The starting design is a 125-residue nanobody, modelled against a DUF559 domain-containing protein from Nocardioides. Everything said here about structures and binding comes from computation rather than measurement.

Target sequence: MPPDPFESVLRHLALDVPGLRLVPQRVVIGTRQTVRPDLVDDDLRIVVEADSFEWHGGRADLRRDARRYNLLVVDGWIVLRFSWEDVMFDPDHVREVLTAAAQMRTHVGRCPSCAA

Starting nanobody: QVQLVESGGGLVQAGGSLRLACIASGRTSSIRVMAWFRQAPGKEREFVAAIDLARDAGYYGESVKGRFTISRDNAKNTVYLQMNRLKPEDTAVYFCAASVAPIVVVDALSHYGFWGQGTQVTVSS

The two are predicted to dock like this:
């Protein structure tokens, strides 16, 4: 399927982020649900959503999205959601957040005292 | 350990059908997901189909959706791939794969820890 134009711009912005490899439309079988997020980095366990709920969303969509995102978080994923406005008009902010998330995952295993 | 053995490959004319089987043995109770991947000469290994054994739900690559069906036989620890309306571009070595991981990205090769040796499927035009 062709990607959402909003999603396509977001994926393009991610190309500037070292270590991050976002791939569209992958299926993730989780412990409590199966999802197909907009963009997935399976190595870093990062999900990125082009949040378009404000374009088409109602209360049911909000409830469904919140439940889905929470289950990803408890499965150990970083879940990032970006609005159309930020992707289109504040790409520096989007790149900053993506970079921070990627850095969190590349440095997490370097804390010996942080063992579970 | 988990061992996987594929069977059912062979030569078939375009438009025909084949049914592949993958028999799992060893510590099979820990398997969460079983999948089929394929590799044509000179190409990268490609996701074909996966089944979530806990939910009995199948997932398919876009090129095979509607033509292939993944299923299971719990009594025999066996997963099947029914391949219908075969095309020459379906020609490949088909590999069975299994994952014991709690979370699986179905098309991520690195998420599968156990692999069979593969079975050749050849579709003639």
């Amino acid at each position: 399927m062709p990607p959402d134009p909003f999603e396509s711009v977001l994926r393009h912005l991610a190309l500037d982020v070292p270590g991050l490899r976002l791939v569209p439309q992958r299926v993730v079988i989780g412990t409590r649900q199966t999802v197909r997020p907009d963009l997935v980095d399976d190595d870093l366990r990062i999900v990125v959503e082009a949040d378009s709920f404000e374009w088409h969303g109602g209360r049911a969509d909000l409830r469904r999205d919140a439940r889905r995102y929470n289950l990803l978080v408890v499965d150990g994923w970083i879940v990032l959601r970006f609005s159309w406005e930020d992707v289109m008009f504040d790409p520096d902010h989007v790149r900053e957040v993506l970079t921070a998330a990627a850095q969190m995952r590349t440095h997490v295993g370097r804390c010996p005292s942080c063992a579970a | 350990q988990v061992q996987l053995v594929e069977s059912g490959g062979g030569l078939v004319q375009a438009g025909g059908s084949l049914r592949l089987a993958c028999i799992a043995s060893g510590r099979t109770s820990s398997i969460r997901v079983m999948a089929w991947f394929r590799q044509a000469p000179g190409k990268e290994r490609e996701f074909v189909a996966a089944i979530d054994l806990a939910r009995d739900a199948g997932y398919y690559g876009e090129s095979v959706k509607g033509r292939f069906t993944i299923s299971r036989d719990n009594a025999k620890n066996t997963v099947y791939l029914q391949m219908n309306r075969l095309k020459p571009e379906d020609t490949a070595v088909y590999f069975c794969a299994a994952s014991v991981a709690p979370i699986v990205v179905v098309d991520a090769l690195s998420h599968y820890g156990f692999w069979g040796q593969g079975t050749q499927v050849t579709v003639s035009s």

Residues are numbered sequentially along each chain, not by an antibody scheme. The nanobody's CDR3 lies along a target loop, where binder Val104 and Val106 form backbone hydrogen bonds with target Ile29 and Val27. From CDR1 and CDR2, binder Val33, Asp52 and Tyr59 also gather around that Ile29. Each mutant is built on the best design so far, the incumbent, and compared with it.

## Mutant 1: His111Asp

His111, in the binder's CDR3, rests against the target's Asp42. With His111Asp, predicted affinity worsens sharply.

The new aspartate forms a salt bridge with target Arg45, but also sits close to the negative charge of Asp42. In this setting, the repulsion probably outweighs the new bridge.

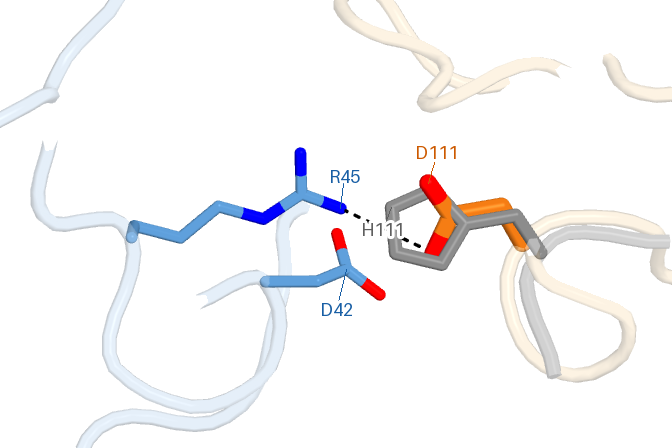
His111Asp beside target Asp42 and Arg45, with the old side chain gray, the new one orange and target residues blue. Throughout, dashed lines are the polar contacts of just the one model drawn; only those that persist from model to model count as bonds in the text.

## Mutant 2: Arg55Pro

In CDR2, Arg55 hydrogen-bonds to the backbone of target Gly30 and Thr31. When it becomes proline, modelled binding suffers badly.

No reliable bound arrangement emerges. Proline cannot donate those hydrogen bonds, and its ring may also distort CDR2.

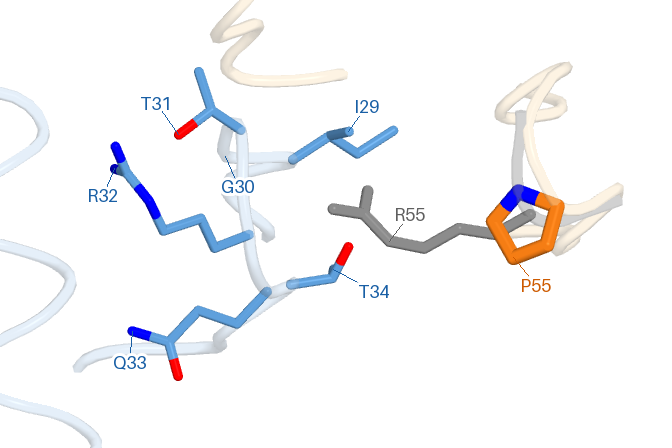
Arg55Pro, overlaid on the incumbent's pose, near target residues Ile29 to Thr34.

## Mutant 3: Pro102Gly + Ile103Val + Asp107Asn

All three swaps fall in CDR3. Pro102 grazes target Ile29, Gly30 and Thr31, Ile103 sits against target Gly30, Asp75 and Trp77, and Asp107 forms a salt bridge with target Arg26. For this mutant, computed affinity declines.

Gly102 and Val103 keep the same neighbours, while Asn107 offers Arg26 only a neutral hydrogen bond. The lost charge pair is a plausible cause, though this mutant cannot separate the swaps.

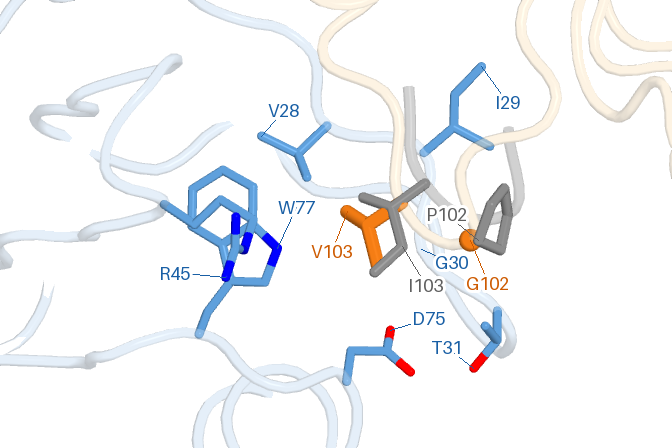
Ile103Val and Pro102Gly among target residues including Gly30, Thr31, Asp75 and Trp77.

## Mutant 4: Tyr59Trp + Pro102Met + Ile103Trp

Tyr59 covers target Val27, Ile29 and Thr34. Pro102 skims the target loop, and Ile103 meets target Gly30, Asp75 and Trp77. With all three enlarged, predicted binding comes out weaker than for the incumbent.

Trp59 keeps the same partners. Met102 reaches target Thr31 and Asp75, with a backbone hydrogen bond to the former, and Trp103 extends to target Val28, Val35, Leu71 and Leu72. These added contacts don't explain the decline, although fitting so much bulk may strain the interface.

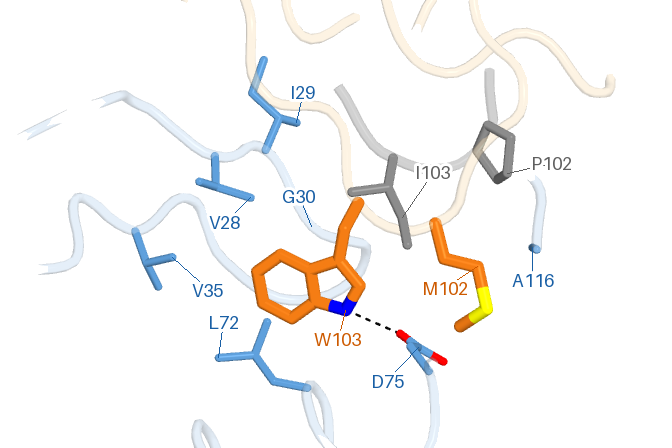
Ile103Trp and Pro102Met with target residues including Val28, Val35, Leu72 and Asp75.

## Mutant 5: Asp52Leu + Val106Ala + Asp107Glu

Asp52 touches target Ile29, Val106 lies against target Val27 and Ile29, and Asp107 pairs with target Arg26. Swapping in leucine, alanine and glutamate is expected to leave the nanobody a weaker binder.

Leu52 and Ala106 retain the old contacts, including the backbone bond from position 106. Glu107 loses the salt bridge and bonds to the backbone of Val27 instead, while binder Arg55 shifts from target Gly30 and Thr31 to target Arg32. The broken bridge and alanine's smaller nonpolar surface could both contribute.

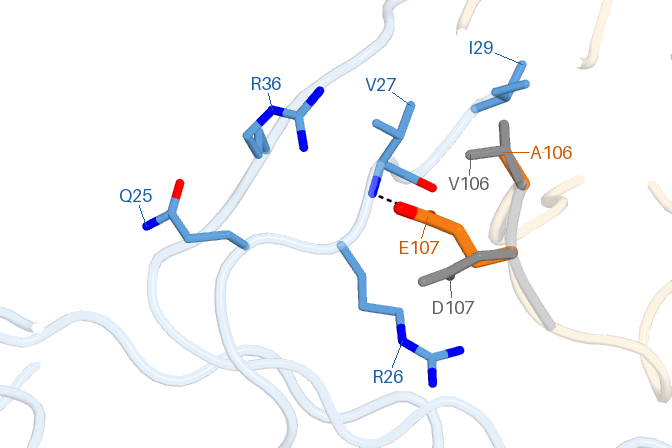
Val106Ala and Asp107Glu near target Arg26, Val27 and Ile29.

## Mutant 6: Pro102Asp + Ala108Pro

Pro102 makes only glancing contact with the target loop, and Ala108 sits against target Asp42. The double mutant is predicted to bind far less tightly than the incumbent.

The model cannot place it with confidence. An acid at 102 might be repelled by target Asp75, or a proline at 108 might bend CDR3 out of shape.

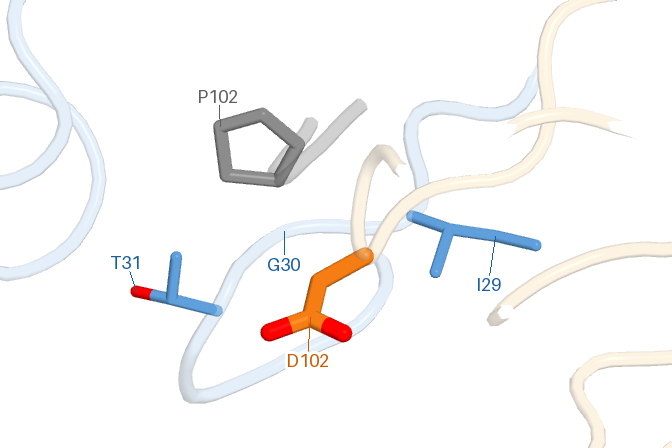
Pro102Asp, overlaid on the incumbent's pose, beside target Ile29, Gly30 and Thr31.

## Mutant 7: Pro102Lys + Ala108Ser

The same positions change again: Pro102 at the edge of the target loop, and Ala108 against target Asp42. Predicted affinity improves, and this mutant becomes the incumbent.

Lys102 settles against target Thr31, and Ser108 adds a hydrogen bond to Asp42, a natural partner for a small hydroxyl group. Elsewhere, binder Arg32 gains a bond to the backbone of target Gly30, while binder Ile103 loses touch with that glycine. Either swap, or both, could account for the gain.

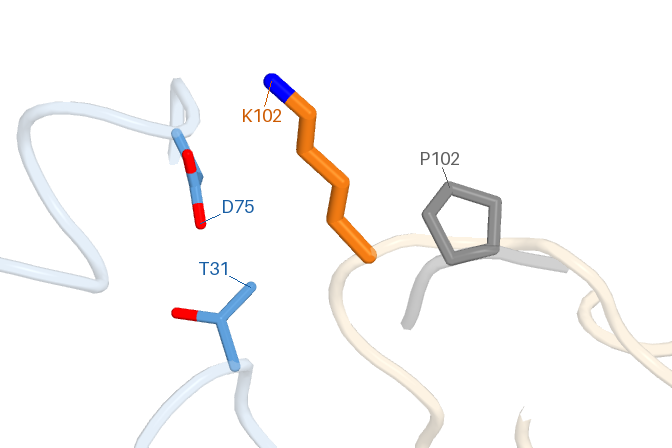
Pro102Lys with target Thr31 and Asp75.

## Mutant 8: Ile103Val

In the new incumbent, Ile103 contacts target Asp75 and Trp77. On trimming it to valine, modelled binding improves, and the swap is carried forward.

Val103 keeps both partners and restores contact with target Gly30. The shorter branched side chain probably lets CDR3 sit more snugly. This also suggests that valine was not the problem in mutant 3, though the background differed.

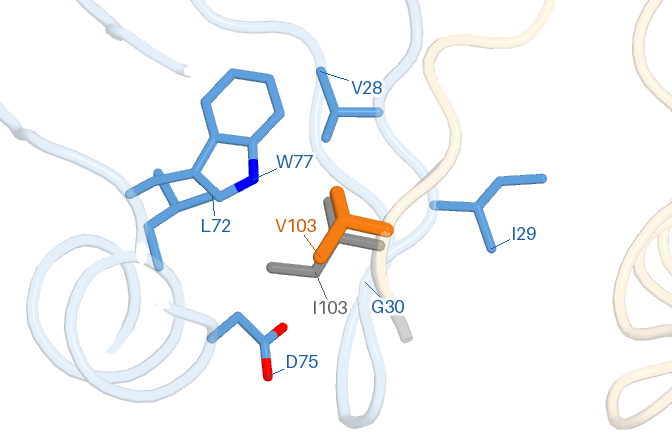
Ile103Val among target residues including Gly30, Asp75 and Trp77.

## Mutant 9: Lys102Gly + Ser108Ala

Lys102 leans on target Thr31, and Ser108 hydrogen-bonds to target Asp42. For the mutant that shrinks both, computed affinity declines steeply.

No dependable pose is found. Giving up both interactions, with a more flexible backbone at 102, is a possible reason. It is only a partial one, since mutant 3 held a pose with the same glycine and alanine.

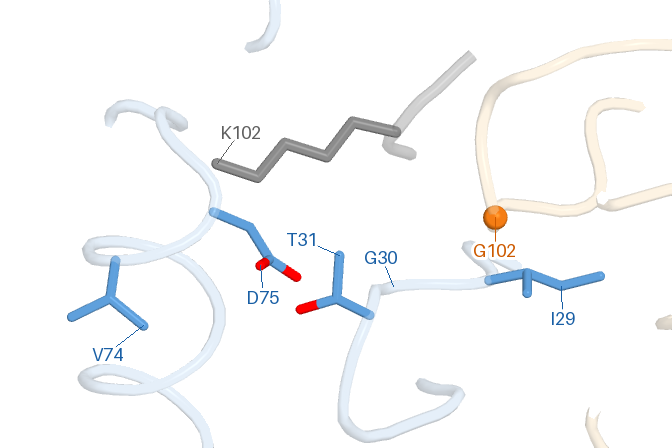
Lys102Gly, overlaid on the incumbent's pose, near target Thr31, Val74 and Asp75.

## Mutant 10: Asp107Asn

Asp107 still forms its salt bridge with target Arg26. With asparagine there as the only swap, predicted binding comes out much weaker than for the incumbent.

Asn107 touches Arg26 without the bridge, and a new hydrogen bond from binder Tyr59 to target Thr34 does not compensate. Aspartate and asparagine are nearly the same shape, so the charge is probably what matters. The bridge was lost in mutants 3 and 5 too.

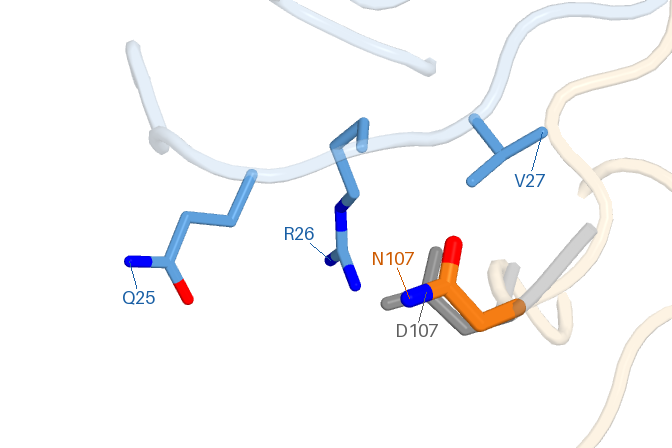
Asp107Asn beside target Gln25, Arg26 and Val27.

## Mutant 11: Val104Tyr + His111Leu

Val104 pairs backbone to backbone with target Ile29, while His111 now both touches target Asp42 and bonds to its backbone. Swapping in tyrosine and leucine is expected to make a far weaker binder.

The complex has no convincing arrangement. A large ring at 104 may disturb the backbone pairing, and leucine's side chain cannot hydrogen-bond to the charged patch around Asp42.

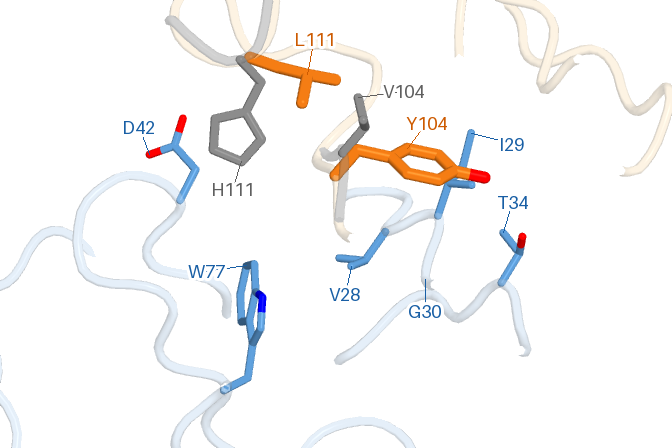
Val104Tyr and His111Leu, overlaid on the incumbent's pose, with target residues including Ile29, Thr34 and Asp42.

## Mutant 12: Arg32Glu

The binder's Arg32, in CDR1, hydrogen-bonds to the backbone of target Gly30. The Arg32Glu mutant is likely, by the prediction, to bind less tightly than the incumbent.

Glu32 makes no consistent contact with the target. Arginine can donate a hydrogen bond to a backbone carbonyl and glutamate cannot, which probably explains the loss.

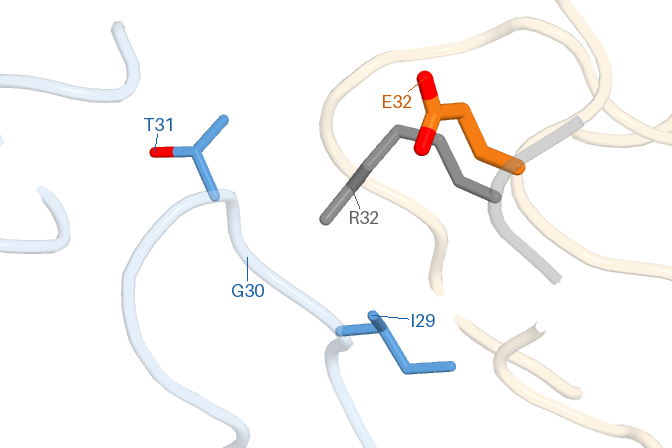
Arg32Glu near target Ile29, Gly30 and Thr31.

## Mutant 13: Tyr59Phe + Val103Thr + His111Asp

Tyr59 covers target Val27, Ile29 and Thr34, Val103 meets target Gly30, Asp75 and Trp77, and His111 bonds to target Asp42. Predicted affinity improves, and all three swaps pass into the new incumbent.

Phe59 keeps the same contacts without the hydroxyl. Thr103, similar to valine in shape but polar, hydrogen-bonds to Trp77, and its backbone bonds to target Arg45. Asp111 forms a salt bridge with Arg45, this time without the close approach to Asp42 seen in mutant 1. The worth of that aspartate seems to depend on how its neighbours position it, though no single swap can be credited here.

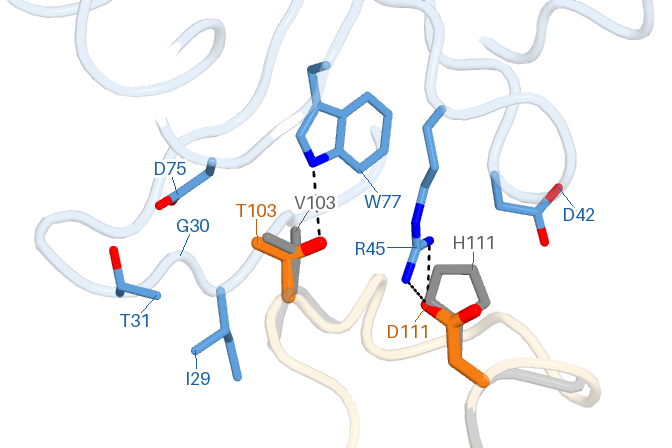
Val103Thr and His111Asp with target residues including Asp42, Arg45, Asp75 and Trp77.

## Mutant 14: Val105Leu + Ser110Val

In CDR3, Val105 nestles among target Arg26, Asp42 and Trp77, and Ser110 hydrogen-bonds to target Asp43. When they become leucine and valine, modelled binding suffers heavily.

The mutant cannot be reliably placed on the target. Leucine may be too long for the space at 105, and valine at 110 has no hydroxyl to offer Asp43.

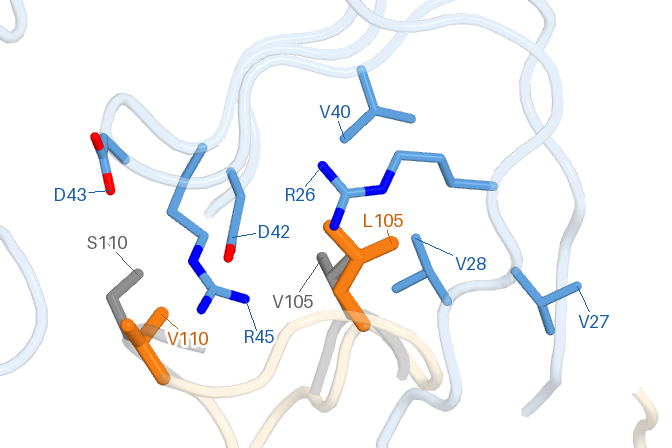
Val105Leu and Ser110Val, overlaid on the incumbent's pose, with target residues including Arg26, Asp42 and Asp43.

## Mutant 15: Ala101Pro + Thr103Ile

Ala101, in CDR3, just brushes target Arg45, while Thr103 hydrogen-bonds to target Trp77 and Arg45. For this mutant, computed affinity falls a long way.

Pro101 remains peripheral. Ile103 keeps the backbone bond to Arg45 but loses the hydrogen bond to Trp77. Binder Lys102 comes away from target Thr31 and Asp75, and binder Asp111 now sits close to target Asp42. The bulkier isoleucine, the rigid proline or both may have shifted CDR3.

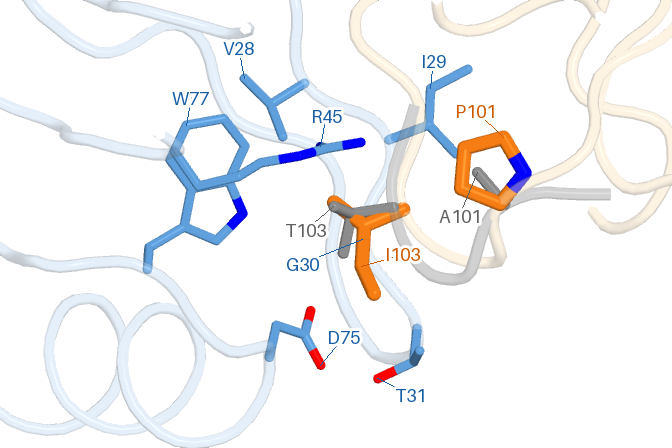
Thr103Ile and Ala101Pro near target Gly30, Thr31, Arg45 and Trp77.

## What this target wants

The best design overall is mutant 13, which carries Tyr59Phe + Pro102Lys + Ile103Thr + Ala108Ser + His111Asp relative to the start. It is predicted to bind far better than the starting nanobody, and its interface is modelled with confidence.

Final nanobody: QVQLVESGGGLVQAGGSLRLACIASGRTSSIRVMAWFRQAPGKEREFVAAIDLARDAGFYGESVKGRFTISRDNAKNTVYLQMNRLKPEDTAVYFCAASVAKTVVVDSLSDYGFWGQGTQVTVSS

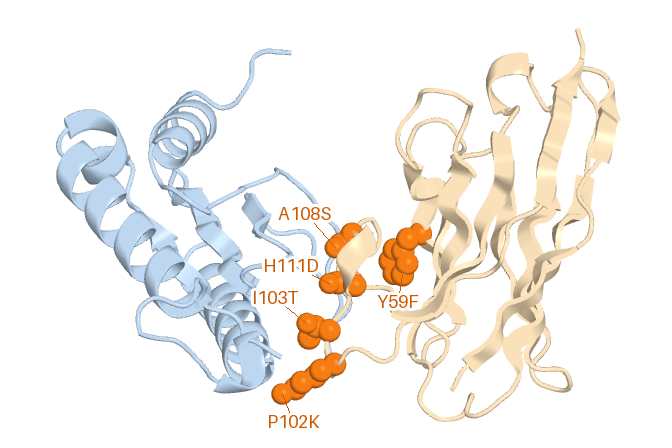
The final complex, with the target pale blue, the binder pale orange and the side chains that differ from the start as orange spheres.

The predictions favor a CDR3 that pairs its backbone with target Val27 and Ile29, with compact valines at binder positions 104 to 106. An aromatic ring at binder 59 covers the same nonpolar target residues, and arginines at binder 32 and 55 donate hydrogen bonds to the target loop's backbone.

Around that core, they favor well-placed polar groups. The clearest cases, each tested alone, are binder Asp107 opposite target Arg26 and a side chain smaller than isoleucine at binder 103, where threonine can also bond to target Trp77. With less direct evidence, they favor binder Lys102 against target Thr31 and Asp75, and serines at binder 108 and 110 facing target Asp42 and Asp43. Aspartate at binder 111 appears to suit target Arg45 only when it stays clear of target Asp42.

The changes to avoid, by these predictions, are breaking the salt bridge to target Arg26 and removing the binder arginines that hold the loop. New prolines at binder 55, 101 or 108 and extra bulk at binder 103 to 105 also look unpromising, though most were tested only alongside other swaps.